The target is adenylate kinase from the Parcubacteria group.

Target sequence: MKNSNGMDPYTVVFLGRSGCGKGTQAKLLMEKLSAREHARRIFHLETGVRFREFIRGEGYTHELSNAIYSAGGIQPEFLVIWMWGGAFIERLAADDHIVLDGTPRKFHEAHVLDSAFKFYGRKRPVIIHLNVRRDWAEERLLARRRSDDTAKDIKARLDWYETDVAPVVEFYRTNPEYHFADISGERSIGEVHADILKNLE

Starting minibinder: NVDDDGGDDDDEDDDILYGFKRRGDDENSEAARERARLKAQFNAAARQFVAAEDAGDEELAKRKDRELNRLQDLLMAL

Predicted starting complex, target first:
Amino acid sequence: MKNSNGMDPYTVVFLGRSGCGKGTQAKLLMEKLSAREHARRIFHLETGVRFREFIRGEGYTHELSNAIYSAGGIQPEFLVIWMWGGAFIERLAADDHIVLDGTPRKFHEAHVLDSAFKFYGRKRPVIIHLNVRRDWAEERLLARRRSDDTAKDIKARLDWYETDVAPVVEFYRTNPEYHFADISGERSIGEVHADILKNLE
Amino acid sequence: NVDDDGGDDDDEDDDILYGFKRRGDDENSEAARERARLKAQFNAAARQFVAAEDAGDEELAKRKDRELNRLQDLLMAL
Repeated sequence: MKNSNGMDPYTVVFLGRSGCGKGTQAKLLMEKLSAREHARRIFHLETGVRFREFIRGEGYTHELSNAIYSAGGIQPEFLVIWMWGGAFIERLAADDHIVLDGTPRKFHEAHVLDSAFKFYGRKRPVIIHLNVRRDWAEERLLARRRSDDTAKDIKARLDWYETDVAPVVEFYRTNPEYHFADISGERSIGEVHADILKNLE
Repeated sequence: NVDDDGGDDDDEDDDILYGFKRRGDDENSEAARERARLKAQFNAAARQFVAAEDAGDEELAKRKDRELNRLQDLLMAL
């Protein structure tokens, strides 16, 4: 599949297990796109940055959100969606490339994002699924950390992919409105990048 | 140049929304400083890798690929 040669902007969504390299590959793609088209902007969502600022605020919602964060809980879907939905409204321009590597992470988020892509006229977005086996990801994540708490966190991240993220991947895989690319992430950073670029040609 | 330096590394910055705290977020600033240093090196190597690819310099691209993988391993070890 090939986007137009610099005429239409790309819309790219990265998905995969913890440790699969989503952020790394998004960074390389953005460097490549900037090198090709110096003047065209790249809209990259950094929802975690927005969230960290949000929980330092004052007010009823900020306090509830901070309490959830302090307890290690999951933020409610409406708040997560509001954070990145607000970013689209505030910053997205018609000619921007869109690169997403932190959303969607849940089924309802994927459906809300689908409506945003349709609203903004983004036809046939490219979904890059960086496919790694659970045991491969576990090995890499465990090599980083050695505490019992770390091991429990790693198990929770891997379980969460199976319950929450995998349905998102399947939604995209079976939906002909998207270009779905299933790319092995169990290779060098440069090799994975090369396969990603082939799916954008 | 793309500026996405919120002080965070690749895969897991947004994970805090889903209940997964990161080691640099809750503890001493030493890990945060080292992460920032390694991320700067990673970003520079990424630019050099892309430039090598665009120039058709396969040897340099392979060297930068190895450097990127080494830096990623160091970042993940934090």

All structures, and the direction of every binding change, came from computation and were not checked by measurement.

The first variant carried Phe20Leu, in a binder loop where the phenylalanine lay against the target's Ala156, Arg157 and Trp160. Predicted binding was essentially unchanged, so the starting design remained the template. Leucine reached the same residues, which suggested that this patch could accept a hydrophobic side chain without an aromatic ring.

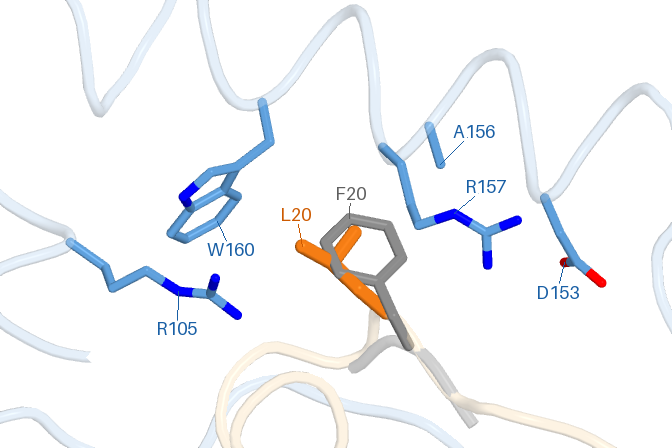
Phe20Leu beside target Ala156, Arg157 and Trp160, with the old side chain in gray, the new one in orange and target residues in blue. These views use one predicted model apiece and draw its polar contacts as dashes; the description keeps to bonds found in a majority of the models.

Ile16Val shortened a side chain in the binder's first helix that rested on target Phe51 and Arg52. The modelled binding stayed about level, and the template was kept. Valine held both contacts and added target Gly48, so the smaller branched residue apparently covered this surface adequately.

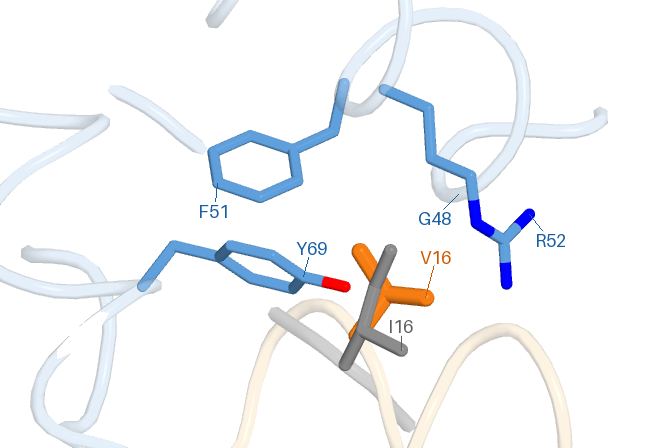
Ile16Val with target Gly48, Phe51, Arg52 and Tyr69.

In the binder's second helix, Ala46Ile replaced a residue that only grazed target Leu28. Predicted binding was stronger, and this variant became the template. Isoleucine packed against target Lys27, Leu28 and Glu31, probably filling space that alanine had left beside the leucine and the carbon stems of its charged neighbors. The gain came even though binder Asp10 and Gln72 lost hydrogen bonds to target Thr24, and binder Asn43 left target Lys27.

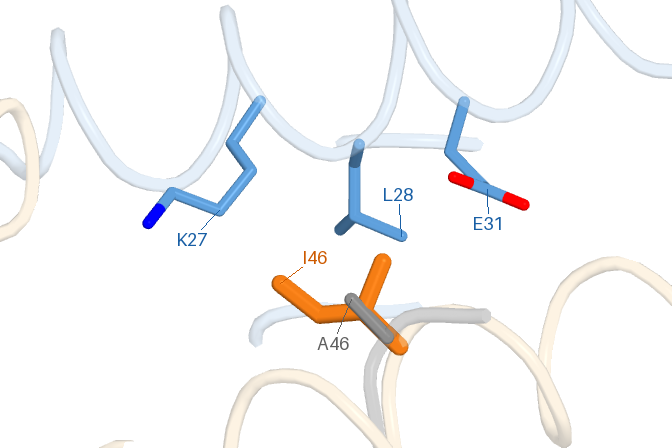
Ala46Ile with target Lys27, Leu28 and Glu31.

Arg23Leu and Ala77Ile were tried together. The binder's loop arginine had brushed target Ser147, and the alanine, in its third helix, had brushed target Ala143. The pair made no real difference to predicted binding and was not retained. Leu23 only skimmed target Asp148, and Ile77 target Ala143 and Arg145, so the added hydrophobic surface seemed to find little to cover.

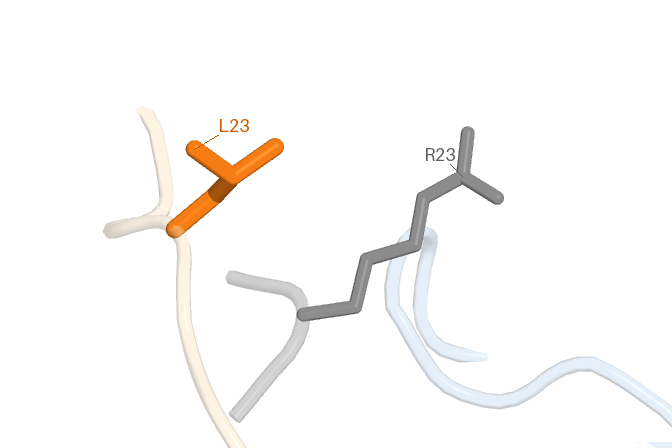
Arg23Leu, with the old binder laid onto the new pose and no target residue near enough to draw.

Asp10Ser removed a binder loop carboxylate that hydrogen-bonded to the backbone of target Gly21, Gly23 and Thr24. Binding was predicted to be much the same, and Asp10 stayed. Serine instead lay against target Asp101 and bonded to its backbone. Nearby, binder Asp13 and Asp14 picked up target Gly48 and Arg105, respectively, a rearrangement that may have offset the loss.

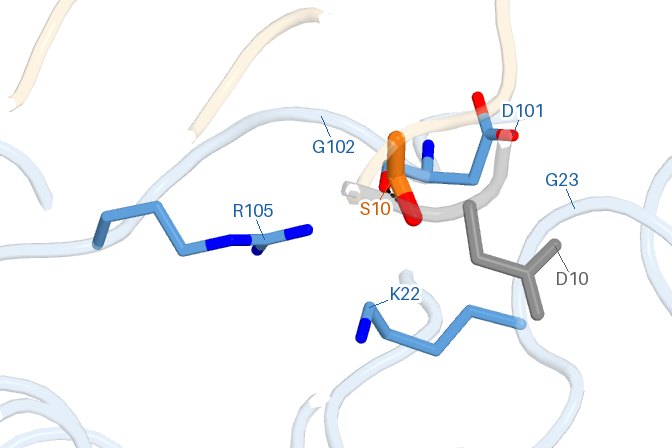
Asp10Ser near target Lys22, Gly23 and Asp101, with the old binder laid onto the new pose.

The next variant combined Asp14Ala with Arg22Pro. Asp14, in the binder's first helix, had formed a salt bridge with target Arg105 and rested on target Trp160, while Arg22, in a loop, had no lasting contact. The model predicted stronger binding, and both substitutions entered the template.

Ala14 made only glancing contact with target Gly48, Gly102 and Arg105, as did Pro22 with target Arg52, Tyr69 and Asp148. However, binder Asp13 now packed on target Gly48 and hydrogen-bonded to the backbone of target Val49. Alanine may have favored the helix and eased crowding among the binder's acidic residues, or proline may have stiffened the loop. Neither was tested alone, so the credit could not be assigned.

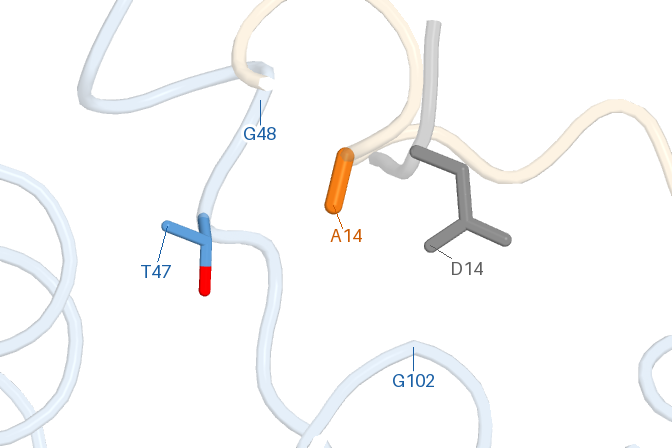
Asp14Ala near target Thr47, Gly48 and Gly102, with the old binder laid onto the new pose.

Lys21His changed a binder loop residue that sat at the fringe of target Asp153 and Arg157. Predicted binding was neither clearly stronger nor weaker, and the lysine was kept. Histidine settled against target Gly72, evidently too modest a contact to matter.

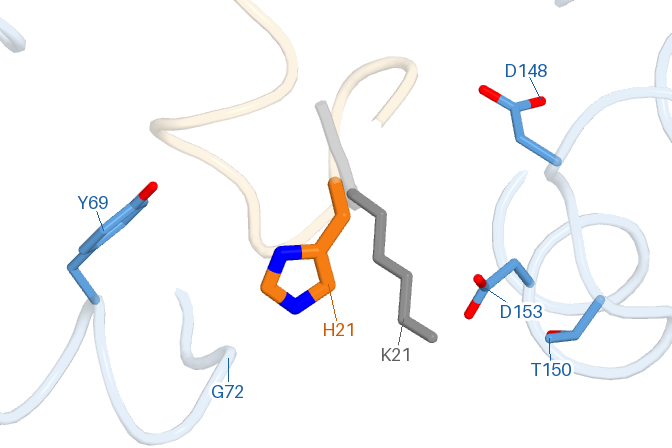
Lys21His with target Tyr69, Gly72, Asp148 and Asp153.

Asp10Ser was then tried on the updated template. Here the aspartate lay on target Ser18, hydrogen-bonded to the backbone of target Gly19, Gly21 and Lys22, and formed a salt bridge with that lysine. Again the computed binding held steady, and the template stood. Serine made only faint contact with target Gly23 and Asp101. A carboxylate suits a cradle of backbone amides, and the contacts did not explain why losing it cost so little.

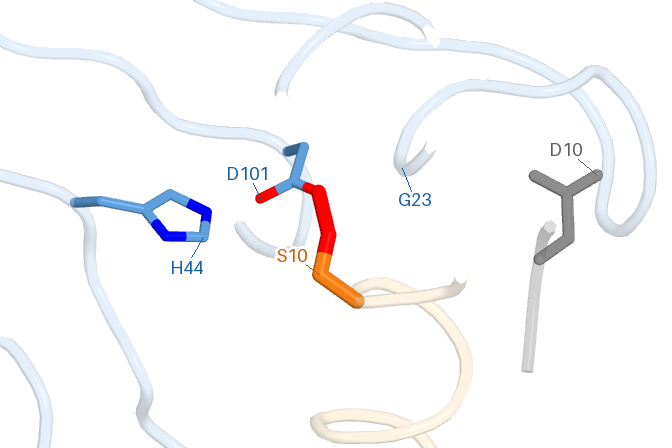
Asp10Ser near target Gly23, His44 and Asp101, with the old binder laid onto the new pose.

Asp25Ala altered a binder loop position with no consistent target contact. It left predicted binding about where it had been and was set aside. Alanine made no steady contact either, as expected outside the interface. Elsewhere, binder Glu12 gained salt bridges to target Lys22 and Arg105 while binder Met76 left target Arg144, with no net benefit.

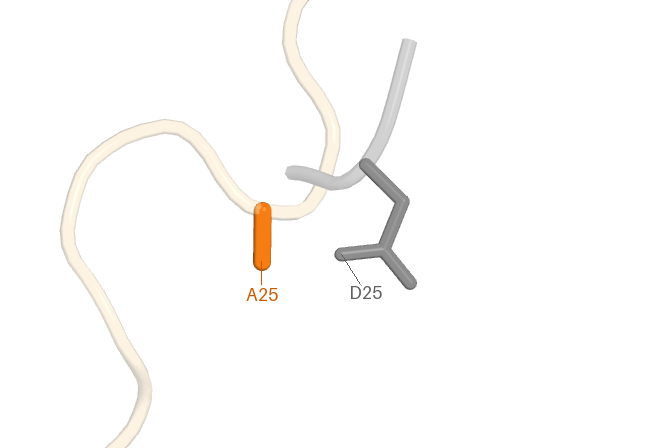
Asp25Ala, with the old binder laid onto the new pose and no target residue close enough to show.

With Gln72Gly, the binder's third helix gave up a side chain that hydrogen-bonded to target Thr24. No clear change in binding was predicted, and glutamine remained. Glycine had no stable contact, suggesting that this bond was worth little, perhaps because water could satisfy the same groups.

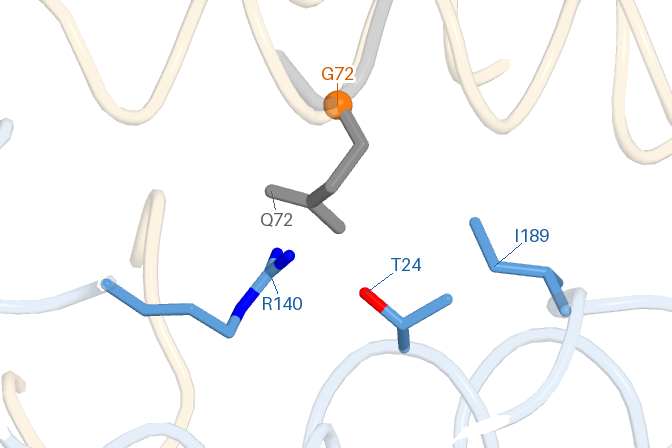
Gln72Gly with target Thr24, Arg140 and Ile189.

Phe20Gln was paired with Asp65Thr. The phenylalanine had packed on target Ala156, Arg157 and Trp160, and the aspartate, in the binder's third helix, had hydrogen-bonded to target Ser188 and the backbone of target Gly190. Predicted binding was far weaker, and both substitutions were discarded.

Gln20 lay against target Arg157 and hydrogen-bonded to it but lost Ala156 and Trp160, while Thr65 made no lasting contact. Binder Phe49 also slipped off target Gly190, and binder Asn69 stopped packing on target Ser188 and Ile189. A polar residue probably suited the Trp160 patch less well than leucine had, and threonine may have been poorly shaped for the Ser188 site. Either or both could have caused the drop.

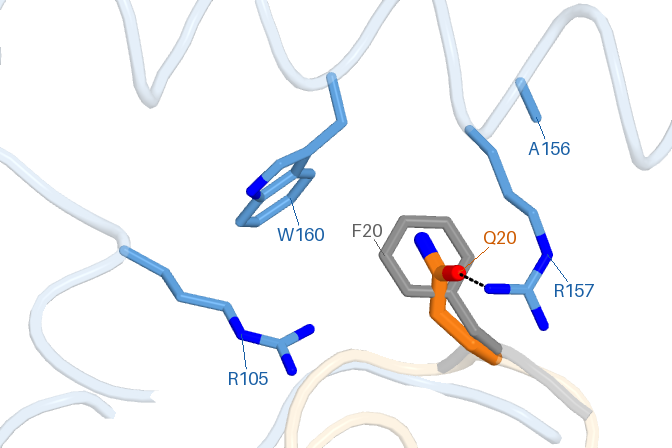
Phe20Gln with target Arg105, Ala156, Arg157 and Trp160.

Another variant joined Asp13Glu to Asp25Ala. Binder Asp13, in a loop, had packed on target Gly48, hydrogen-bonded to the backbone of Gly48 and Val49, and formed a salt bridge with target Arg52; Asp25 had no steady partner. The prediction showed comparable binding, so the template did not change. Glu13 preserved all these interactions and also touched target Glu46, while Ala25 stayed out of contact. The flexible loop likely absorbed the extra length.

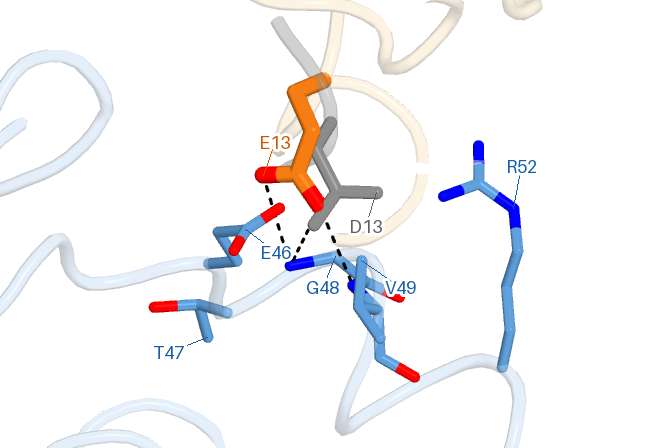
Asp13Glu, from the paired variant, with target Glu46, Gly48, Val49 and Arg52.

Asp13Glu was also tested alone, replacing the same partner of target Gly48, Val49 and Arg52. Predicted binding scarcely moved, and aspartate was retained. Glutamate again reproduced the backbone hydrogen bonds and the salt bridge, consistent with a site that accepts a carboxylate at either length.

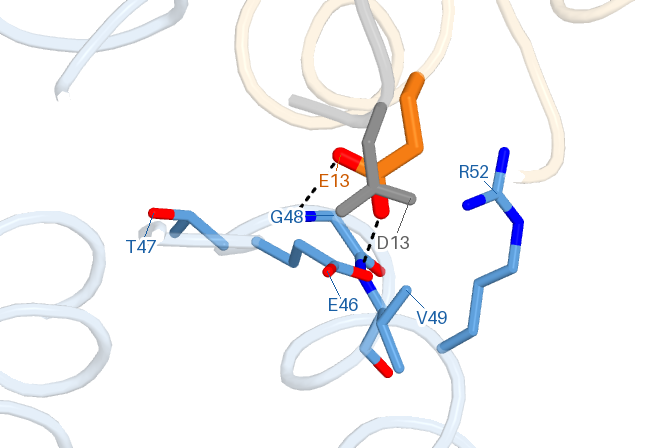
Asp13Glu on its own, with target Gly48, Val49 and Arg52.

Arg47His, in the binder's second helix, replaced an arginine that leaned on target Glu31. The variant matched the template in modelled binding and was not carried forward. Histidine hydrogen-bonded to the same glutamate, apparently an even exchange.

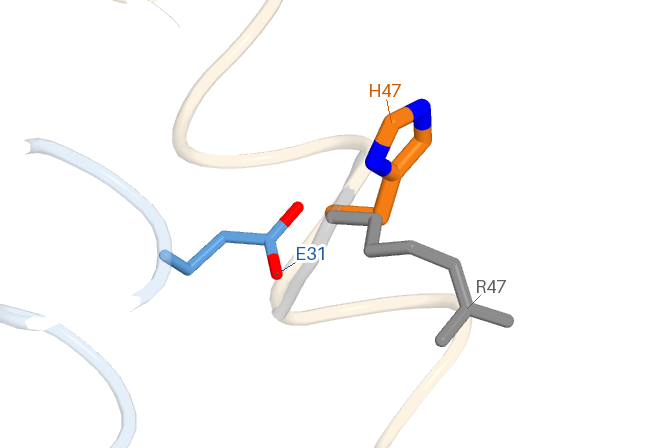
Arg47His beside target Glu31.

Asp65Asn took the charge off the binder residue that bonded to target Ser188 and the Gly190 backbone. Binding was computed to be similar, and Asp65 stayed. Asparagine kept these hydrogen bonds, unlike threonine earlier, which suggested that they depended more on side-chain shape than on charge.

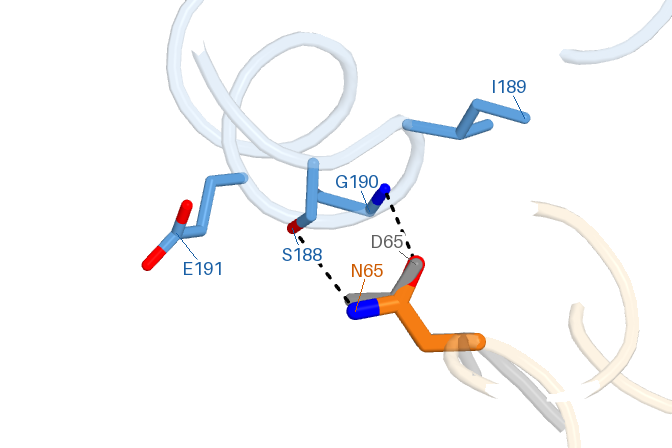
Asp65Asn with target Ser188, Ile189, Gly190 and Glu191.

Arg33Ala and Met76Leu came together. Arg33, in the binder's second helix, had no persistent target contact, and Met76, in the third, lay across target Arg140 and Arg144. Their effect on predicted binding was negligible, and neither was adopted. Ala33 made no steady contact, while Leu76 kept only Arg144, which binder Arg23 now touched too. The packing on Arg140 seemed dispensable.

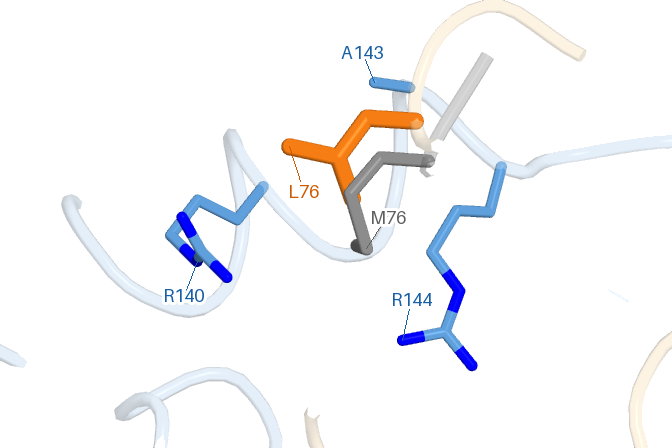
Met76Leu with target Arg140, Ala143 and Arg144.

Ile46Trp and Phe49Leu changed neighboring positions on the binder's second helix. The isoleucine had packed on target Lys27, Leu28 and Glu31, and the phenylalanine on target Leu28, Gly190 and His193. Much weaker binding was predicted, and the template was left as it was.

Trp46 touched target Leu28, Glu31 and His193 but not Lys27, and Leu49 had no stable contact. Binder Arg47 and Val50 lost their packing on target Glu31, and binder Glu53 lost its hydrogen bond to target His193. The bulky tryptophan may have pushed the helix away, or leucine may have been too small to replace the ring; the variant did not separate these possibilities.

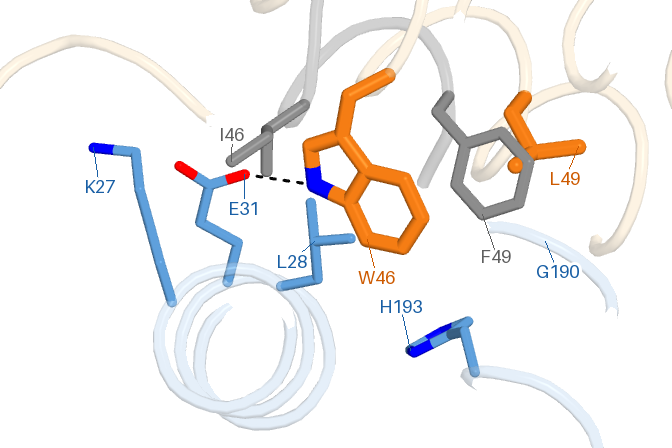
Ile46Trp and Phe49Leu with target Lys27, Leu28, Glu31, Gly190 and His193.

The best design overall carried Asp14Ala, Arg22Pro and Ala46Ile. Its modelled interface was a confident one, and it was predicted to bind more strongly than the starting design.

Final sequence: NVDDDGGDDDDEDADILYGFKPRGDDENSEAARERARLKAQFNAAIRQFVAAEDAGDEELAKRKDRELNRLQDLLMAL

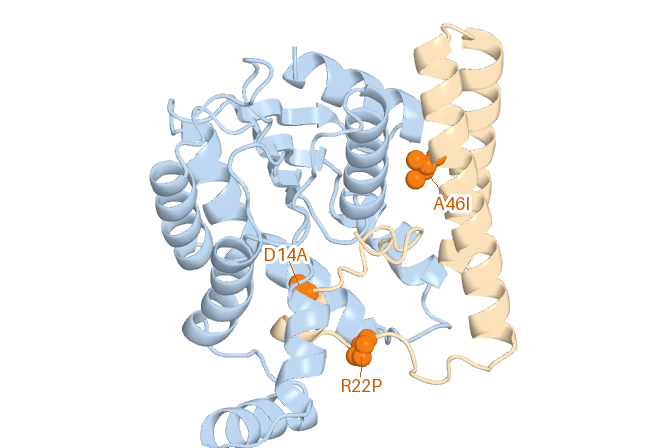
The final complex, with the target in pale blue, the binder in pale orange and the side chains that differ from the start as orange spheres.

The predictions favored close hydrophobic packing between the binder's second helix and the target surface around Leu28 and His193. Isoleucine at binder position 46 was the only gain traced to a single substitution, and it worked alongside Phe49. Binder Phe42 and Leu68 covered target Ile189, and binder Glu53 and Asp54 paired with target Lys32, although these positions were never varied.

In and around the binder's first helix, the modelled interface accepted isoleucine or valine at 16 against target Phe51, and phenylalanine or leucine at 20 against target Trp160. Binder Asp15, Leu17 and Tyr18 also made extensive contacts but went untested. Alanine at 14 and proline at 22 were favored as a pair.

Among the binder's polar positions, aspartate or glutamate served at 13, facing target Arg52, and aspartate or asparagine at 65, facing target Ser188. The hydrogen bonds of binder Asp10 and Gln72 could be given up with little predicted cost, and substitutions at the edge of the interface brought no clear gain when tried without Asp14Ala. The combinations to avoid, according to the predictions, were glutamine at 20 with threonine at 65, and tryptophan at 46 with leucine at 49, each of which stripped away packing at the substituted sites and among their neighbors.